The target is a minor capsid protein from unclassified Caudoviricetes.

Target sequence: MPRSINVGSRLNNYFNRKIAGLYGLAQNAAQQMEGQAKRKARWTDRTGNARQGLKGKVVKTNNMITIYLIHSVSYGIYLEKARSGKYAIIKPIFRANQSNVMSSLRRYWDNT

Starting minibinder sequence: QFPAENFGFDDKIIDKVIKFIKENDDVSVDDGAKEMLKLLKEKTGKEPSKDQKELAKEQVEFIKENKNDTAIQPFSFFMQPKNSQ

Predicted structure:
Amino acid sequence: MPRSINVGSRLNNYFNRKIAGLYGLAQNAAQQMEGQAKRKARWTDRTGNARQGLKGKVVKTNNMITIYLIHSVSYGIYLEKARSGKYAIIKPIFRANQSNVMSSLRRYWDNT
Amino acid sequence: QFPAENFGFDDKIIDKVIKFIKENDDVSVDDGAKEMLKLLKEKTGKEPSKDQKELAKEQVEFIKENKNDTAIQPFSFFMQPKNSQ
Repeated sequence: MPRSINVGSRLNNYFNRKIAGLYGLAQNAAQQMEGQAKRKARWTDRTGNARQGLKGKVVKTNNMITIYLIHSVSYGIYLEKARSGKYAIIKPIFRANQSNVMSSLRRYWDNT
Repeated sequence: QFPAENFGFDDKIIDKVIKFIKENDDVSVDDGAKEMLKLLKEKTGKEPSKDQKELAKEQVEFIKENKNDTAIQPFSFFMQPKNSQ
């Protein structure tokens, strides 16, 4: 579809609204995973910095939405790998939610 | 088709790219993406697709913006029309 014509403008508006809705669903999922990570983390964090540094973020590109689950403190990689993964939280939360989140996003995308 | 998890950018590739960006000050998005795509090509034996190239740039840009982040787990949803087989 040519971008400069009225038809192309209406198609872009439709996809932009559809993408905005998907982005909102992804942001909700990211925030719920962030909350789960903060509640279920098994380490003791005397300052609260590691727990406060657990973040869920979403970025969109032209063709993709990416959900990131992050340790934002310098020692976060140690927490994920220490004690044979006993203190890991990012990968377990991701794995626990991946199927449900993907299905929710797919259902929205297919039905809008 | 439904997207594969992270388009082949597994945990090992992500960790290596994070290390590369942290060990080399002022890595450009393009240079970071080249490193990430090189690692993907080594893993798969195939040339990166257009979508993989776009995702590599996005993830490198994200890593650069979040320089203090030490463990990152991305997953990507591919926004293609339903009618693909």

Every structure and outcome here is a computer prediction, and none comes from a laboratory measurement.

What does F75M, on the binder's strand, do to the starting design?

The ranking hardly changes, so the start remains the working design. Methionine keeps phenylalanine's backbone pairing with target I67 and its packing against I67, F94, V101 and M102, while also reaching M33 and Q98. This largely hydrophobic patch seems to accept either side chain.

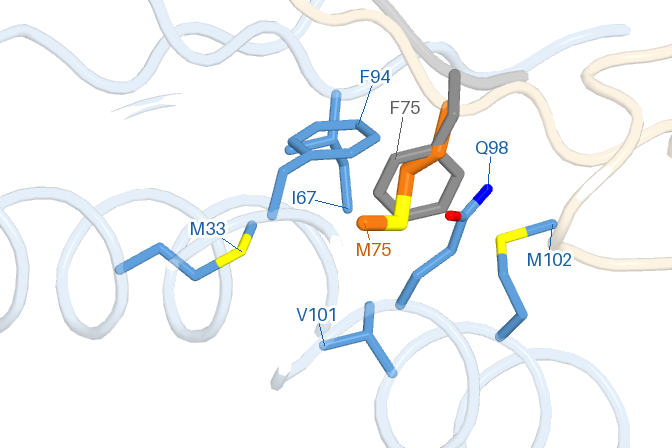
F75M, with the old side chain gray, the new one orange, and target residues including I67, F94 and M102 blue. Dashes in these pictures mark polar contacts in a single prediction; the text follows the consensus of the predictions, so the two can differ.

How does I72K, on the same strand, compare?

It ranks lower and is dropped. Isoleucine rests against target Y68 and I70, whereas lysine finds no lasting partner, and binder T70 loses its backbone pairing with target H71. A charge probably suits this nonpolar surface poorly.

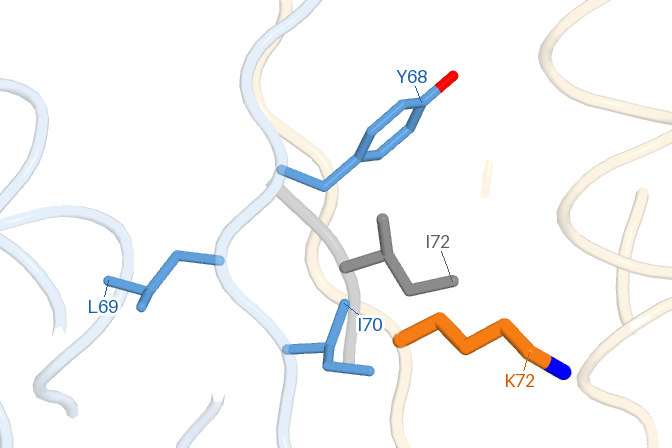
I72K beside target Y68, L69 and I70.

What follows from D11Y/T70W/Q73L?

The result is a poorer predicted binder. In the first helix, Y11 loses aspartate's salt bridge to target K91. On the strand, W70 gives up threonine's hydrogen bonds to the target backbone, and L73 loses both the pairing with target L69 and the packing against I90 and F94. Any of these losses could be responsible.

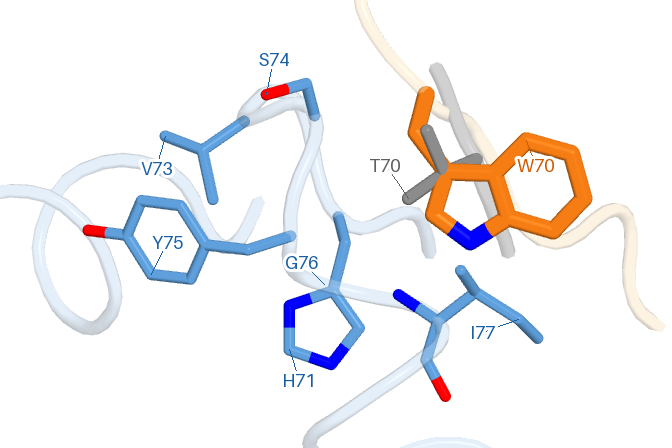
T70W with target H71 and the stretch from V73 to I77.

Where does F62I/Q73M/F75M rank?

It ranks far higher and becomes the working design. In the third helix, I62 keeps target Y68 and I70 but releases K57 and V59. M73 preserves the strand pairing and adds target Y87 and K91 to I90 and F94, plausibly fitting this greasy surface better than polar glutamine. F75M alone is neutral, so the gain probably needs at least one of the other mutations.

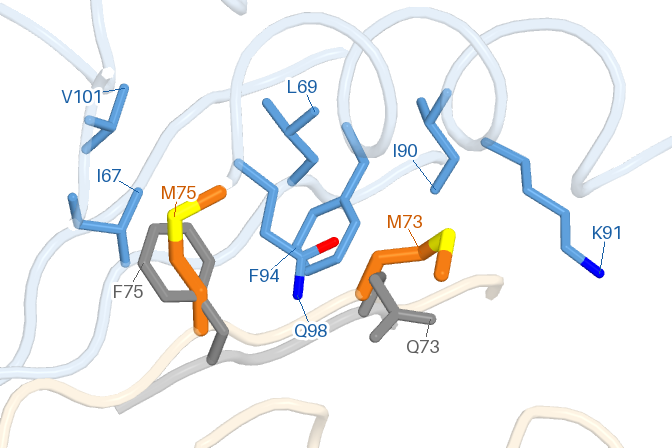
F75M and Q73M among target I67, L69, I90, K91 and F94.

How does the design respond to A4K/E65Y/N66T?

It becomes a far poorer predicted binder, and the mutations are discarded. Beforehand, helix residue E65 forms a salt bridge with target K57, loop residue N66 touches target S72, and A4 has no steady partner. Afterward the binder cannot be placed reliably, so no new contacts explain the drop.

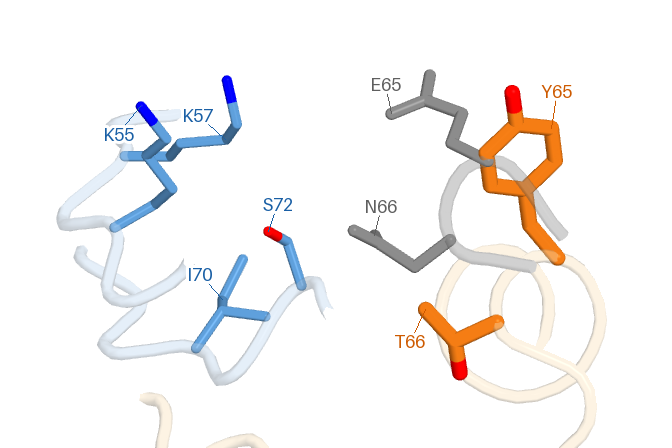
N66T and E65Y near target K55, K57, I70 and S72.

Does I72L/M73A/S76T, all on the strand, change the ranking?

It stays about level, and the working design stands. L72 trades target Y68 for I70. A73 keeps its backbone pairing but packs only against target F94, while T76 retains the hydrogen bond to target T66 and adds M64. Either these changes offset each other or a long side chain at 73 is dispensable.

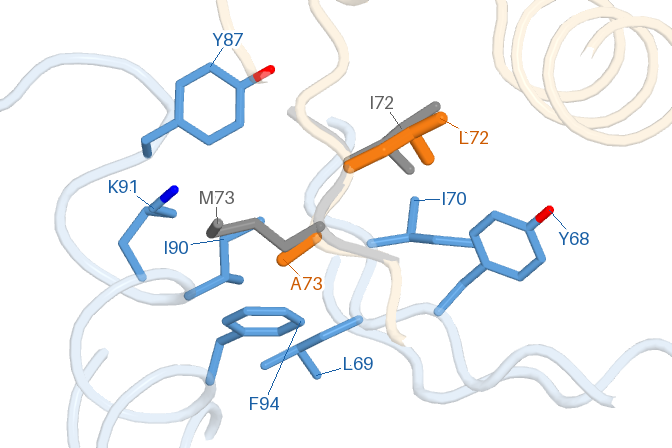
M73A and I72L with target Y68, I70, Y87, I90 and F94.

What comes of Q1N/E58Q/P74H?

This is a better predicted binder, and all three mutations carry forward. Their own contacts do not explain why: residue 1 stays free, helix residue 58 still meets target V59 and Y68, and strand residue 74 still touches Y68. Elsewhere, binder D69 gains a salt bridge to target K86, which may contribute.

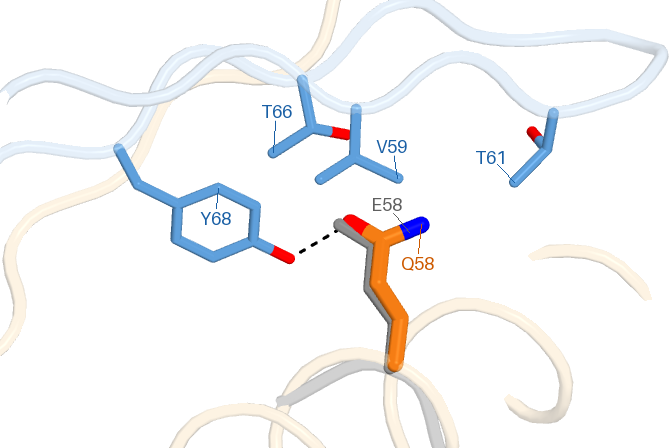
E58Q beside target V59, T61, T66 and Y68.

How does D11E/E65A/F77W fare?

It ranks far lower. On the strand, W77 gains target I67 and V101 but loses phenylalanine's contacts with L22, R106 and W109, perhaps because the larger ring must sit differently. A65 gives up the salt bridge to target K57, while E11 adds one to R95. The trial cannot separate these effects.

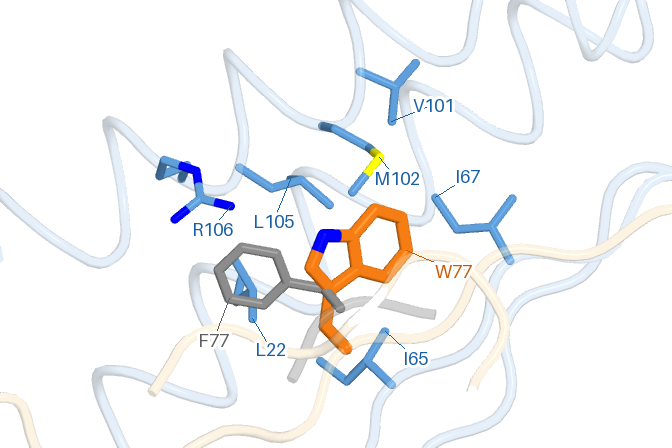
F77W among target L22, I65, I67, M102, L105 and R106.

What happens with D51L/F77N/M79Q?

The design is a far poorer predicted binder, and its pose shifts. N77 keeps its backbone pairing but packs only against target M102. Loop residue Q79 leaves methionine's site among target I19, L22, I65 and W109, and helix residue L51 loses a hydrogen bond to target N63. Polar amides at 77 and 79 probably match their hydrophobic surroundings badly.

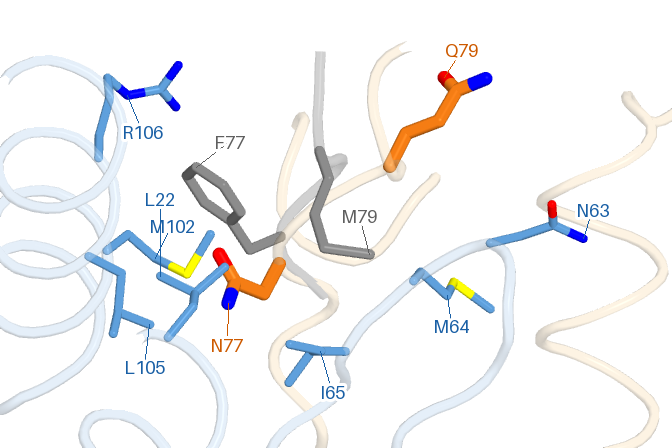
M79Q and F77N with target L22, N63, M64, I65 and M102.

Where does the strand variant M75Q/S76H/F77I land?

It lands far lower than the working design. Q75 and I77 lose their backbone pairing with target I67 and I65, and broad packing shrinks to M102 and I65, respectively. H76 loses serine's hydrogen bond to target T66. Together, the mutations appear to loosen this stretch of strand.

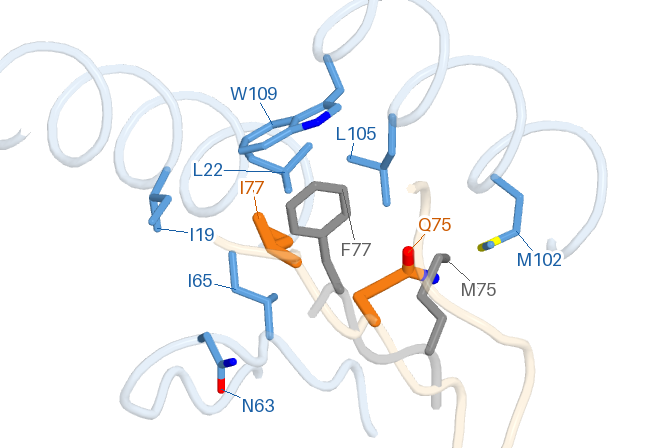
M75Q and F77I near target L22, I65, M102 and W109, with the old binder laid onto the new pose.

What is the effect of A71N/M73K/M79F?

They make a far poorer predicted binder, although all three retain their backbone pairing. N71 trades target K86 for I90, K73 loses Y87, and F79 keeps methionine's partners. Binder D11 and D15 lose their salt bridges to target K91 and K86. Placing lysine beside K91 may be unfavorable, but no mutation is tested separately.

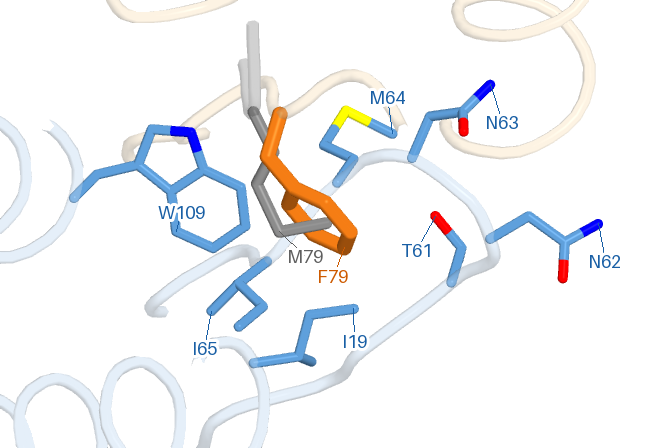
M79F among target I19, N62, N63, M64, I65 and W109.

How does N68G/A71H/M73I compare with the working design?

Its rank is far lower. Loop residue G68 loses target V73, H71 exchanges target K86 and Y87 for E80 and I90, and I73 also leaves Y87. Binder D15 loses K86 and Y87 too, suggesting that this corner is disturbed, possibly by the extra bulk at 71.

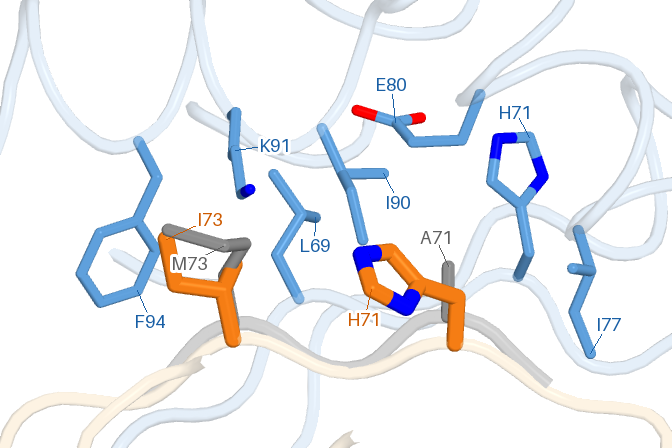
M73I and A71H with target L69, H71, E80, I90 and F94.

What does Q59I do in the third helix?

It gives a better predicted binder and joins the working design. Both side chains lie against target Y68, but nonpolar isoleucine plausibly complements the aromatic ring better. Binder T70 also gains a hydrogen bond to target S72.

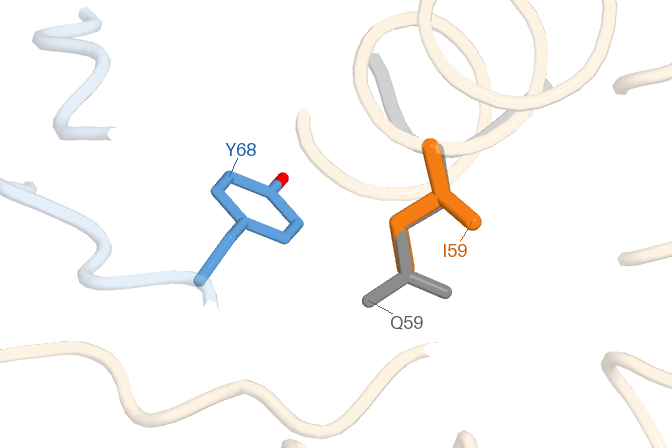
Q59I beside target Y68.

Does Q58E, which restores the original glutamate, matter?

The ranking is essentially unchanged, and Q58 stays. Both residues touch target V59 and Y68 and hydrogen-bond to Y68, so charge seems unimportant here. This hints that the earlier gain from Q1N/E58Q/P74H owes little to E58Q.

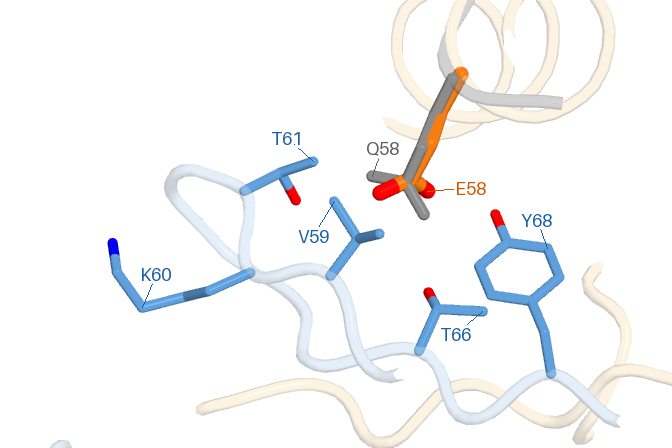
Q58E near target V59, T61, T66 and Y68.

How does F7I/L55Y/A71M turn out?

It ranks far lower. Loop residue I7 only grazes target M64, where phenylalanine packs, and helix residue Y55 now reaches M64. M71 trades target I90 for H71, while binder D15 loses its salt bridge to target K86. Crowding at 71 is again possible but unproven.

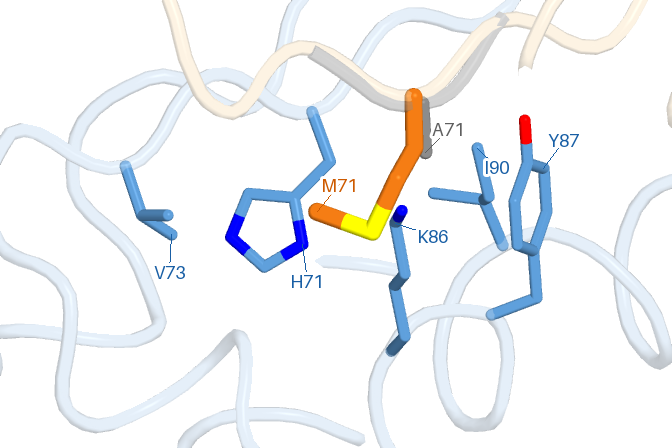
A71M among target H71, V73, K86, Y87 and I90.

What about L55Y alone?

It is a poorer predicted binder, though by less than the triple mutant. Tyrosine keeps leucine's contact with target T66 and adds M64, while binder D51 loses M64, perhaps displaced by the ring. The milder drop suggests that F7I, A71M or both add to the previous loss.

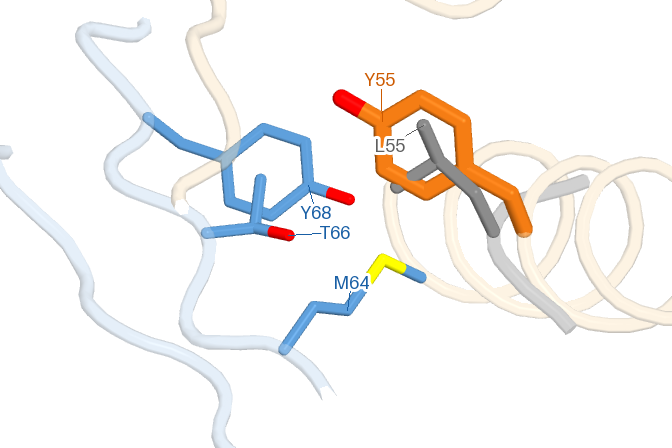
L55Y beside target M64, T66 and Y68.

How does T70I, on the strand, rank?

It comes out about even and is not kept. Isoleucine replaces the hydrogen bond to target S72 with packing and retains the backbone hydrogen bond to K86, so threonine's hydroxyl appears dispensable.

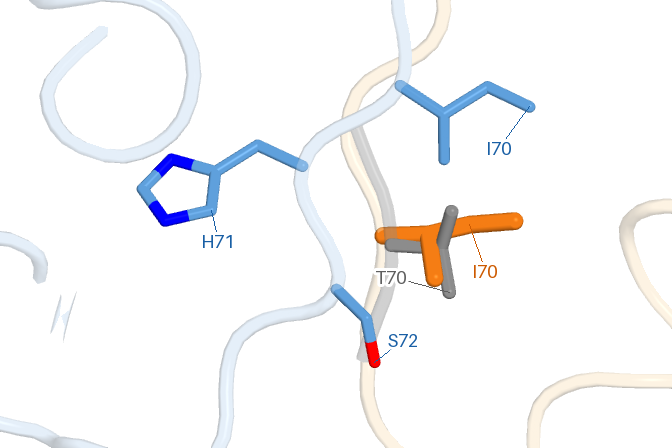
T70I with target I70, H71 and S72.

The best design overall carries Q1N/E58Q/Q59I/F62I/Q73M/P74H/F75M and is a far better predicted binder than the start, with a confidently modelled interface.

Final sequence: NFPAENFGFDDKIIDKVIKFIKENDDVSVDDGAKEMLKLLKEKTGKEPSKDQKELAKQIVEIIKENKNDTAIMHMSFFMQPKNSQ

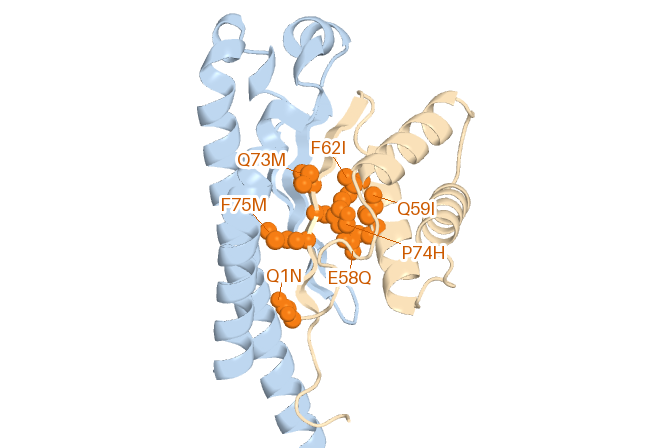
The final complex, with the target pale blue, the binder pale orange, and side chains that differ from the start as orange spheres.

The predictions favor a binder strand whose backbone pairs with the target from N63 to V73, with alternating side chains filling a hydrophobic surface. Binder M73 meets target Y87, I90 and F94; methionine or phenylalanine at 75 covers I67, V101 and M102; and F77 and M79 reach L22 and W109. Position 71 seems best kept small. In the third helix, the favored residues are aliphatic: L55 against target T66, and I59 and I62 against Y68. Around this core, binder D11 and E65 form salt bridges with target K91 and K57, respectively, and binder D15 and D69 with target K86. Positions 58 and 70 allow some variation.

The predictions disfavor lysine at 72 and tyrosine at 55. Less certainly, since the evidence comes from combined mutations, they also argue against enlarging A71, putting a charge at 73, placing polar side chains at 75 or 79, replacing F77, and removing the acid at 65.